Side-chain changes in a minibinder for a winged helix-turn-helix regulator

The target is a winged helix-turn-helix transcriptional regulator from Actinomycetes.

Target sequence: MDAQALSARLAAIASPQRMRILSMLAGEALHVSELARRVQMSRALLYMHLQRLEEAGYVTGRLELSNDGKALKYFEIVPFDLTIDLATIVAAVRRSEDQQHSEEVQRSEESG

Starting binder sequence: MKKKKLTKKEKKRLKELKEAWKELQKAVKEYFKKYGDLDEESFKFTNKTLKEIEKLIDEMVDHPENVDVDKYYEKAMKMIKKLIKYLKKQ

The two are predicted to dock like this:
């Protein structure tokens, strides 16, 4: 994981509210209305947080149709184990520098 | 009990409310894009306001026979506009 990707993944959980959301989903998948009730959050605001978590790969959502034809959103955890230490950061920065170097070489060849 | 059919006026007002709700969601999204999150005071105000709007909308949609749709529409629209203005001032 390069530094850009690691930064985005950390930013997604750098929120007490998003941590609470993950905590509620840790034991079971939940519909948005039930999750909103449990975390005491409006559905609209919860969707904003869930979108950020999903984009970063922490949760996955799917639509289910109710018997009355309404689409219901259902969310569950994407299992993760993230360890952050200095070595992890140094490795992420090194990968970004290696990728940037490769893209610069590739661009020079295409330009030339 | 039979579900009440919405009048032409009430259908138009619900459509206008839907559009205003979409504008509010856009304002919240823009706020998150600019600041990353809501601070504690902004969260308390925004969350409380959104929950009340959602409650009004739910009552109008689920039990239109039990509410004054025009009164609920006017209250919800006022709250939506106020919250959009609040978020954009930040």

All structures and effects on binding described here come from computation rather than experiment.

Step 1. The starting binder, the first template, receives aspartate in place of Lys18, isoleucine in place of Val28 and glycine in place of Leu50. Lys18 has no steady target contact, Val28 rests against target Met48, and Leu50 against target Ser42, Ala44 and Leu45. In this variant, the predicted interaction is weakened. Asp18 stays out of contact, Ile28 only grazes Ala44 and Leu45, and Gly50 only grazes Ser42. Lost nonpolar contact is the likely cause, and the template stands.

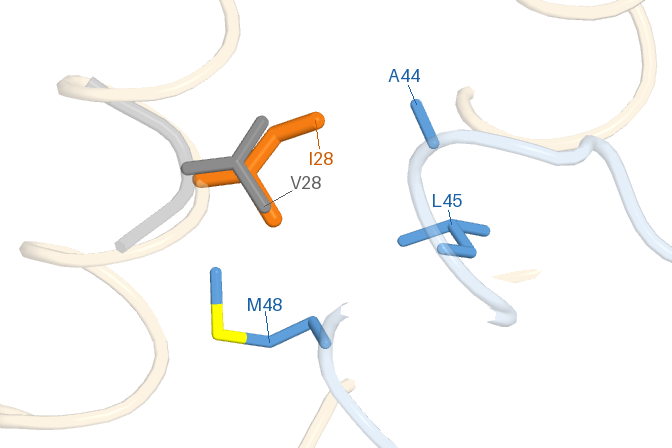
Isoleucine in place of Val28 near target Ala44, Leu45 and Met48, with the old side chain gray, the new one orange and target residues blue. The close-ups each come from a single predicted structure, whose polar contacts are dashed; the text follows the consensus of the predictions, so the two can differ.

Step 2. Lysine goes in place of Asp62, a residue of the binder's second helix with no lasting target contact. The change makes predicted binding essentially no different. Lys62 also finds no partner, which probably explains why reversing the charge matters so little. Asp62 stays.

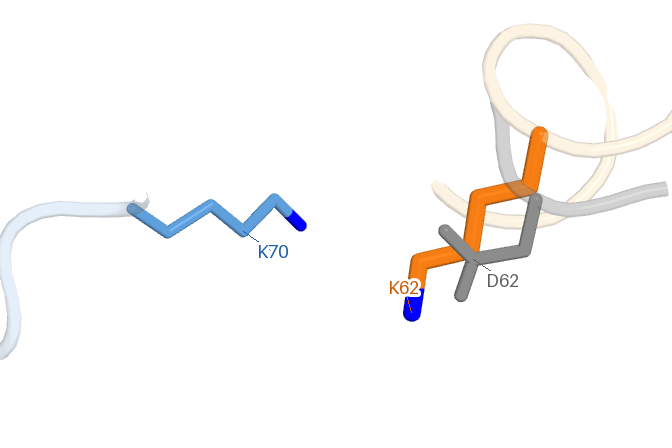
Lysine in place of Asp62, shown with target Lys70.

Step 3. The binder takes arginine in place of Lys29, leucine in place of Phe32 and aspartate in place of Glu54. On the target, Lys29 touches Met48, and Phe32 touches Leu45, Met48 and His49. Glu54 meets Ser42 and Arg43 and hydrogen-bonds to the backbone of Arg43 and Ala44. Put simply, the changes are predicted to make this binder stick more tightly. Arg29 adds a hydrogen bond to Gln51, Leu32 gives up Leu45 but gains a backbone hydrogen bond to Arg52, and Asp54 forms a salt bridge with Arg43. These polar links may outweigh the lost contacts, including that of binder Leu50 with Ala44. The variant becomes the template.

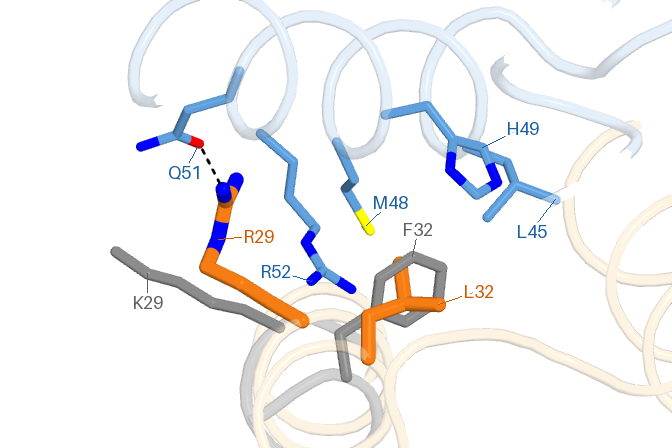
Leucine in place of Phe32 and arginine in place of Lys29, with target Leu45, Met48, His49, Gln51 and Arg52.

Step 4. Histidine goes in place of Gln25, which lies against target Ala44 and Met48, and glutamate in place of Arg29, which touches Met48 and bonds to target Gln51. Evaluated by computation, the pair hurts binding and is dropped. His25 keeps its neighbors, but Glu29 retains only Met48. Binder Gly36 also loses its backbone hydrogen bond to target Arg52, and binder Asp58 its salt bridge with target Arg43, so the cost may be spread across the interface.

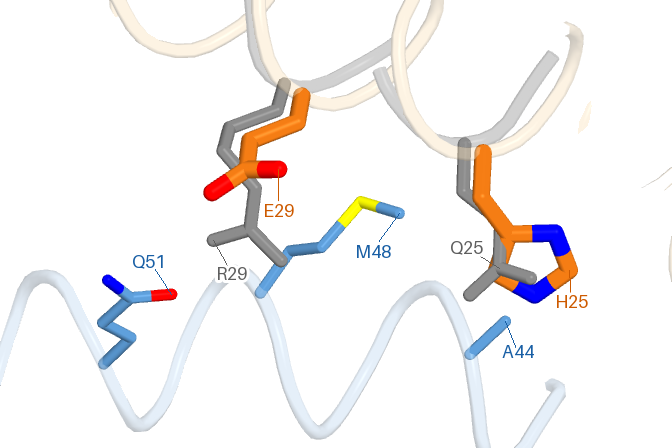
Histidine in place of Gln25 and glutamate in place of Arg29, with target Ala44, Met48 and Gln51.

Step 5. The changes are phenylalanine in place of Leu38, methionine in place of Phe43 and isoleucine in place of Lys51. Leu38, in the binder's loop, touches target Leu45; Phe43 meets target Gln17, Met41 and Leu45; Lys51 lies along target Met41 and Ser42. In the modelled complex, the variant binds less favorably than the template, which stays. Phe38 hardly reaches Leu45 and Met43 loses Met41, while Ile51 keeps the old contacts and binder Leu50 gains Ser42. A poorer fit over the nonpolar patch is plausible.

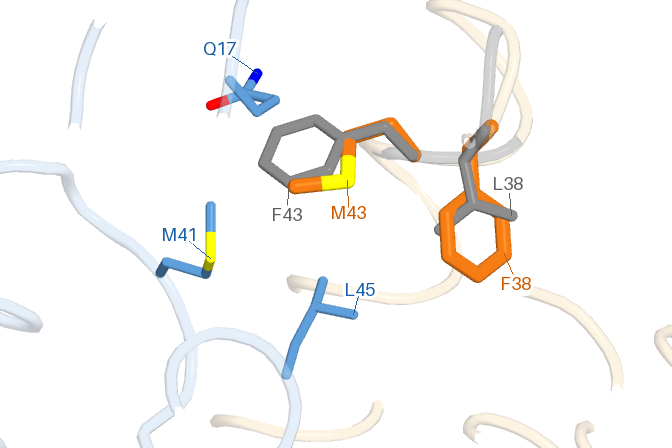
Methionine in place of Phe43 and phenylalanine in place of Leu38, with target Gln17, Met41 and Leu45.

Step 6. Leucine goes in place of Asn47, in the binder's second helix. The asparagine hydrogen-bonds to the backbone of target Gln40 and Ser42 and nestles against Met41 and Leu45. The predicted interaction is greatly weakened, and the variant, which cannot be placed reliably on the target, is discarded. Leucine is similar in size but lacks the amide, so it probably leaves those backbone groups covered and without partners.

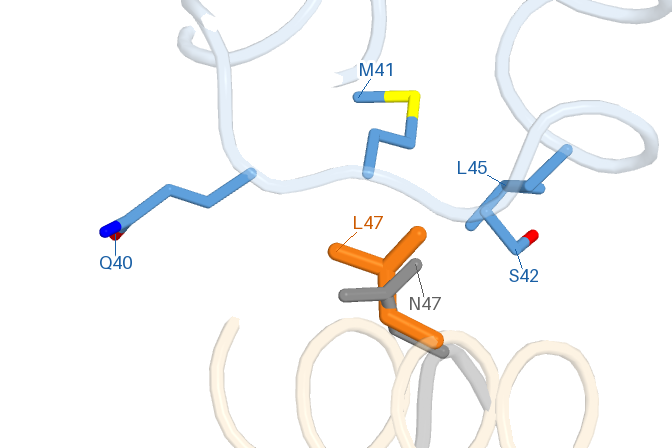
Leucine in place of Asn47, laid onto the earlier design's pose beside target Gln40, Met41, Ser42 and Leu45.

Step 7. Leucine in place of Asn47 now comes with alanine in place of Asp37 and valine in place of Leu50. Asn47 bonds to the target backbone, Asp37 hydrogen-bonds to target Ser15, and Leu50 touches target Leu45. The changes make predicted binding far weaker, with no dependable binding arrangement, and none is kept. Losing Asn47 is enough to do this, so little can be inferred about the other two.

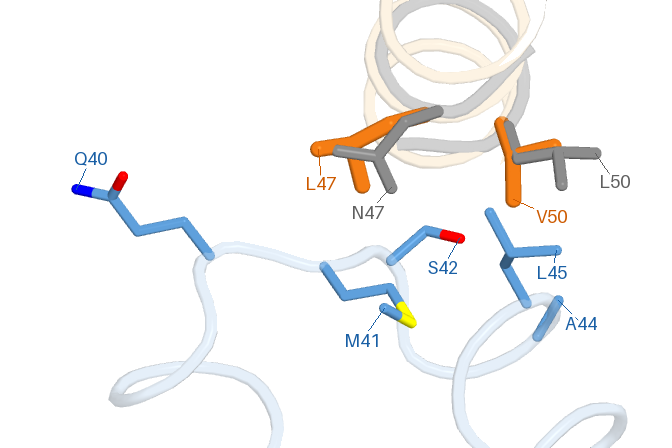
Leucine in place of Asn47 and valine in place of Leu50, laid onto the earlier design's pose beside target Gln40, Met41, Ser42, Ala44 and Leu45.

Step 8. The binder takes isoleucine in place of Leu38, methionine in place of Phe43 and leucine in place of Asp58. Leu38 and Phe43 both touch target Leu45, and Asp58 pairs with target Arg43. Put simply, this binder is expected to stick far less tightly, and it is set aside. Its position on the target is uncertain, but reshaping the nonpolar contacts while removing a salt bridge may be too much together.

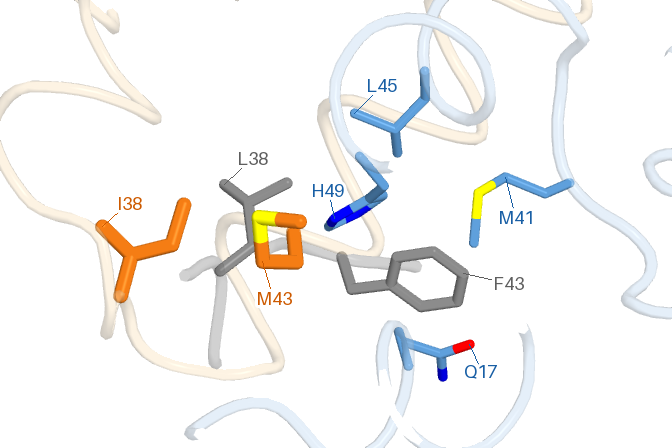
Methionine in place of Phe43 and isoleucine in place of Leu38, with target Gln17, Met41, Leu45 and His49.

Step 9. Serine goes in place of Leu32, whose side chain meets target Met48 and His49, and arginine in place of Lys51, beside target Met41 and Ser42. By the computed evaluation, the pair hurts binding severely and is not adopted. No trustworthy complex emerges. Small, polar serine seems the likelier cause, since arginine preserves the charge and much of the shape of lysine, but neither is tested alone.

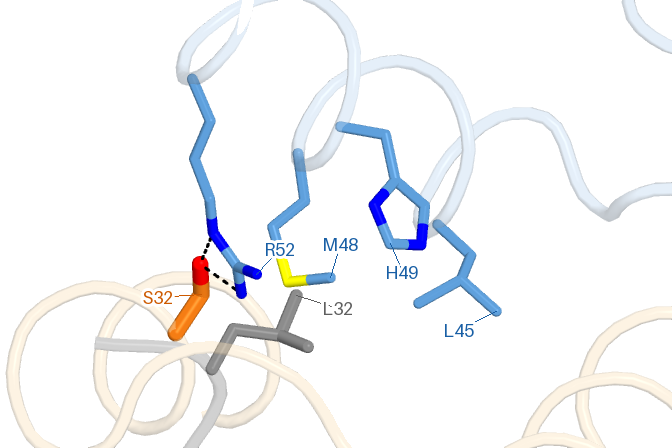
Serine in place of Leu32, with target Leu45, Met48, His49 and Arg52.

Step 10. Aspartate goes in place of Leu38, which touches target Leu45, and tyrosine in place of Phe43, which spans target Gln17, Met41 and Leu45. In the model, the variant binds far less favorably than the template, which is retained. Its placement is too uncertain to assign contacts. A carboxylate beside Leu45 would be costly to strip of water, although this step cannot separate the changes.

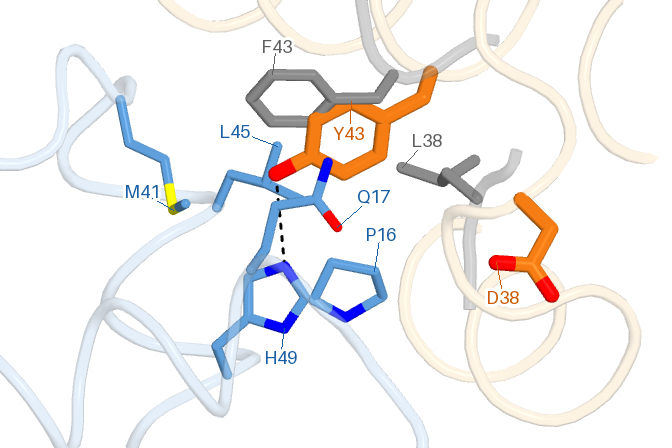
Tyrosine in place of Phe43 and aspartate in place of Leu38, with target Pro16, Gln17, Met41, Leu45 and His49.

Step 11. Lysine returns in place of Arg29, which contacts target Met48 and Gln51. In this variant, the predicted interaction is preserved. Lys29 keeps both the Met48 contact and the hydrogen bond to Gln51, so either long, basic side chain appears to serve. The gain in step 3 therefore probably comes from Leu32, Asp54 or both. Arg29 remains.

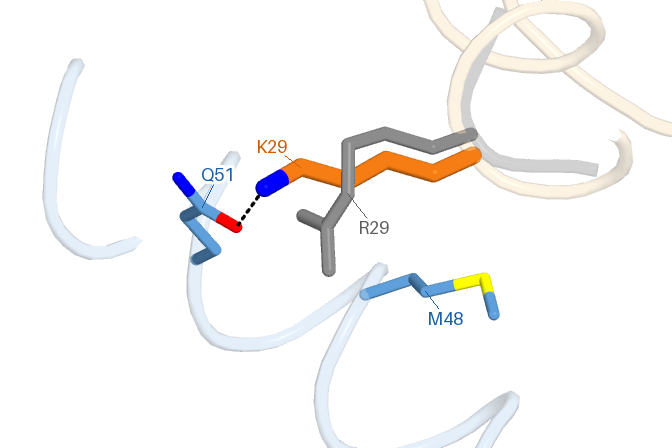
Lysine in place of Arg29, with target Met48 and Gln51.

Step 12. Aspartate goes in place of Lys33, which has no steady target contact, and tryptophan in place of Lys51, which lies along target Met41 and Ser42. The pair makes predicted binding stronger. Asp33 forms a salt bridge with target Arg52, while binder Gly36 loses its bond to that arginine, and Trp51 rests against Ser42. Both the new charge pair and the broad ring could contribute, and both changes enter the template.

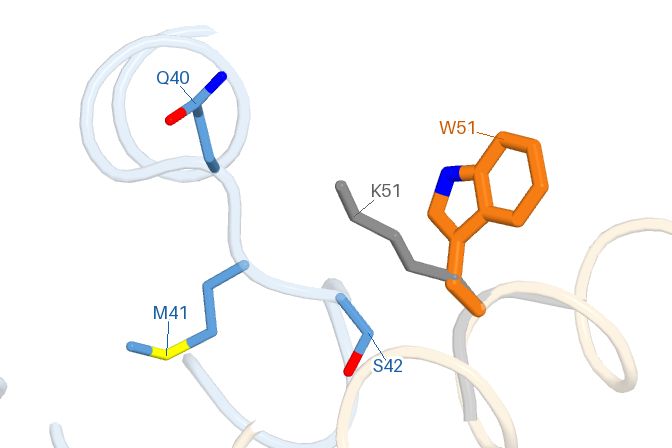
Tryptophan in place of Lys51, with target Gln40, Met41 and Ser42.

Step 13. The changes are glutamine in place of Asp33, glutamate in place of Leu50 and asparagine in place of Asp58. The aspartates pair with target Arg52 and Arg43 respectively, and Leu50 touches target Leu45. Put simply, this binder is predicted to stick less tightly, so the template holds. Gln33 only brushes Arg52, Asn58 has no steady partner, and Glu50 trades Leu45 for a hydrogen bond to target Ser42, while binder Asn47 loses one to that serine. Neutral amides apparently cannot replace the salt bridges, though Glu50 may share the blame.

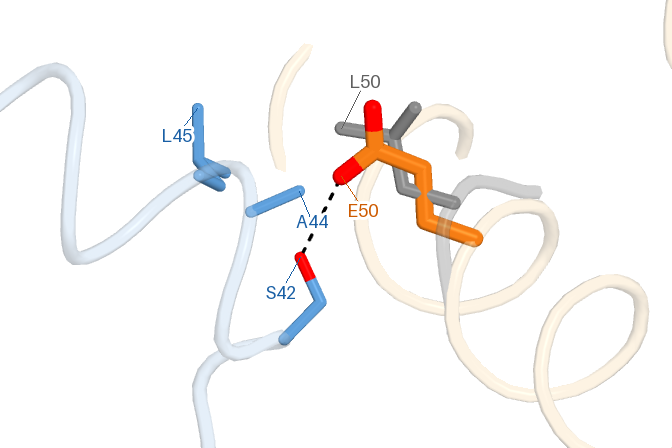
Glutamate in place of Leu50, with target Ser42, Ala44 and Leu45.

Step 14. Tyrosine goes in place of Phe43, this time alone, where the ring meets target Gln17, Met41 and Leu45. Evaluated in the model, the change helps binding and joins the template. Tyr43 has the same partners, so the contacts do not explain the gain. The result does point to Asp38 as the likelier problem in step 10, although the template then was different.

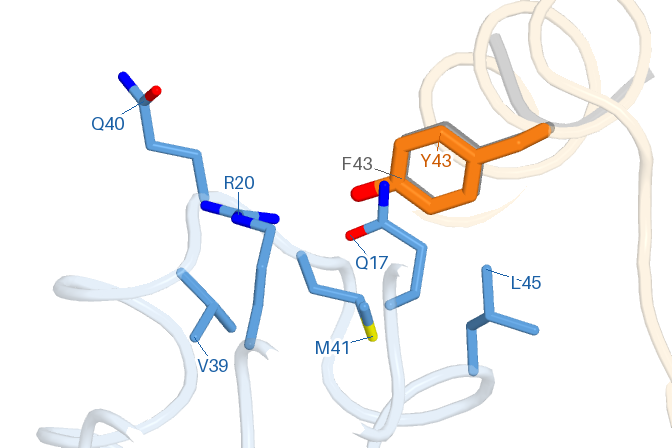
Tyrosine in place of Phe43, with target Gln17, Arg20, Val39, Gln40, Met41 and Leu45.

Step 15. Isoleucine goes in place of Val28, which rests against target Met48 from the binder's first helix. In the modelled complex, the variant binds less favorably than the template. Ile28 still touches Met48, so no lost contact accounts for this; the extra carbon may simply fit less well. Val28 stays.

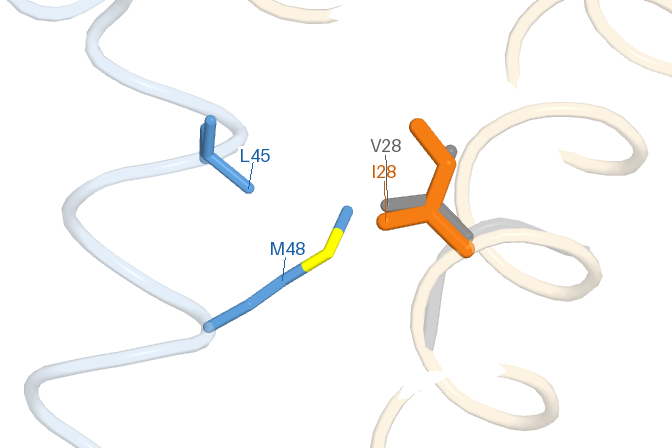
Isoleucine in place of Val28, with target Leu45 and Met48.

Step 16. Glycine goes in place of Leu50, which touches target Leu45, and lysine in place of Trp51, which now covers target Met41 and Ser42. The predicted interaction is greatly weakened, and the pair is dropped. Gly50 only skims Ser42, while Lys51 keeps the old neighbors and hydrogen-bonds to the backbone of target Gln40. Binder Tyr43 loses Met41 and binder Asp33 its bridge to target Arg52. New hydrogen bonds from binder Gly36 and Asp54 apparently do not compensate.

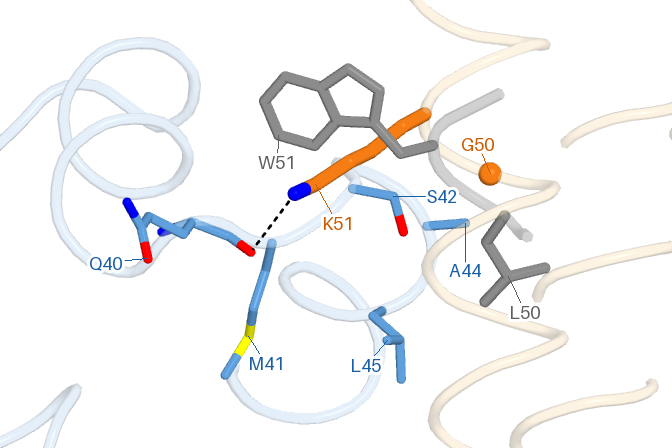
Lysine in place of Trp51 and glycine in place of Leu50, with target Gln40, Met41, Ser42, Ala44 and Leu45.

Step 17. Glycine goes in place of Leu50 alone, at the contact with target Leu45. The change makes predicted binding far weaker and is not kept. Gly50 scarcely meets target Ser42, and binder Tyr43 again loses target Met41. New contacts appear, including a salt bridge from binder Arg29 to target Glu55, suggesting that the binder shifts. Glycine probably leaves a hollow and may loosen the helix, which could by itself explain step 16.

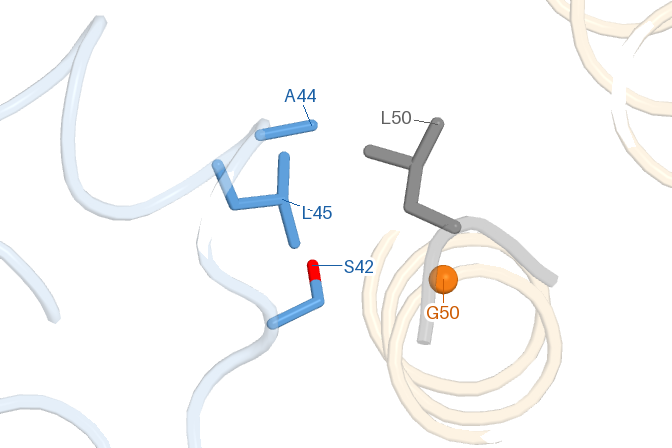
Glycine in place of Leu50, with target Ser42, Ala44 and Leu45.

Step 18. Serine in place of Lys2 accompanies glycine in place of Leu50 and lysine in place of Trp51. Lys2 has no steady target contact, Leu50 touches target Leu45, and Trp51 touches target Met41 and Ser42. Put simply, this binder is expected to stick far less tightly, and the template is unchanged. Ser2 makes no contact, and Lys51 again bonds to the backbone of target Gln40, but the Leu45 contact and the salt bridge from binder Asp33 are gone. The missing leucine is probably sufficient cause.

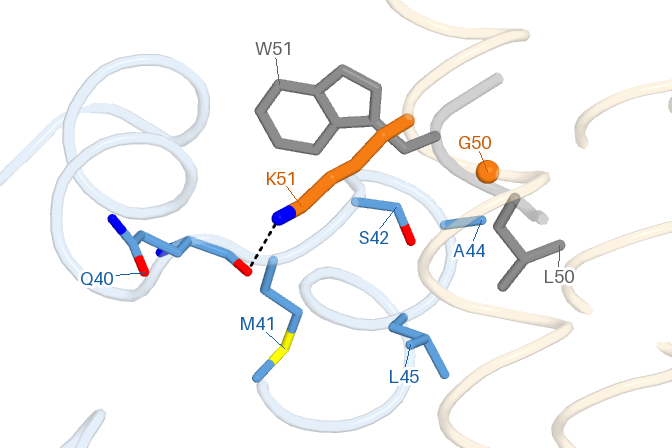
Lysine in place of Trp51 and glycine in place of Leu50, with target Gln40, Met41, Ser42, Ala44 and Leu45.

Step 19. Valine goes in place of Leu38 and glutamine in place of Leu50, both of which touch target Leu45. By the computed evaluation, the pair hurts binding severely and is discarded. The model finds no reliable way to seat the binder. Shortening one side chain and making the other polar plausibly leaves Leu45 poorly covered.

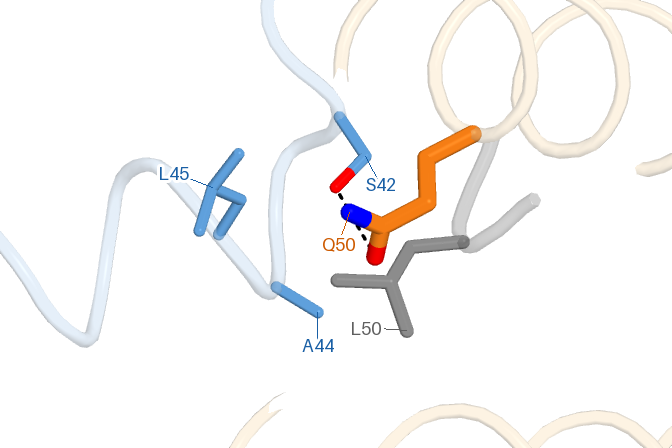
Glutamine in place of Leu50, with target Ser42, Ala44 and Leu45.

The best design is the template from step 14, which differs from the start by Arg29, Leu32, Asp33, Tyr43, Trp51 and Asp54. Its modelled interface is confident, and its predicted binding is far better than that of the starting binder.

Final binder sequence: MKKKKLTKKEKKRLKELKEAWKELQKAVREYLDKYGDLDEESYKFTNKTLWEIDKLIDEMVDHPENVDVDKYYEKAMKMIKKLIKYLKKQ

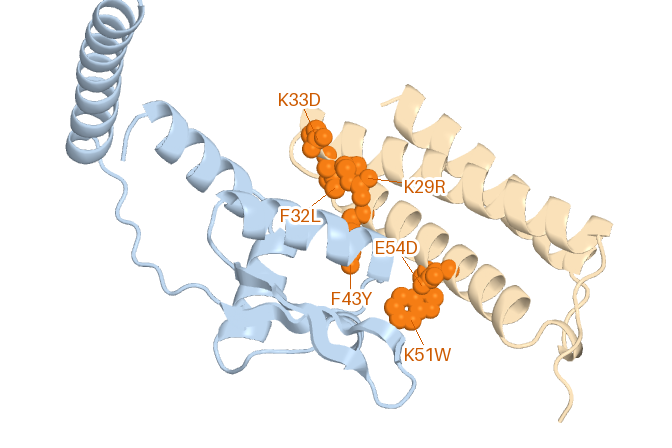
The final complex, with the target pale blue, the binder pale orange and side chains that differ from the start as orange spheres.

The predictions favor a binder that covers the target's nonpolar patch at Met41, Leu45 and Met48 with closely fitting side chains. Leucines at binder positions 38 and 50 meet Leu45, and tyrosine, preferred to phenylalanine at 43, spans Gln17, Met41 and Leu45. Binder Val28 and Leu32 meet Met48, Trp21 and Gln25 meet Ala44, and Trp51 covers Met41 and Ser42.

They also favor specific polar partners. Binder Asn47 supplies an amide for the backbone of target Gln40 and Ser42, and binder Asp37 bonds to target Ser15. Aspartates at binder positions 54 and 58 pair with target Arg43, and another at 33 with Arg52. Position 29 accepts arginine or lysine.

The clearest changes to avoid, each tested alone, are leucine at 47, glycine at 50 and, less severely, isoleucine at 28. Replacing Leu38, putting serine at 32, putting a polar residue at 50 and neutralizing the arginine-facing aspartates also accompany poorer predicted binding, but only in combination with other changes.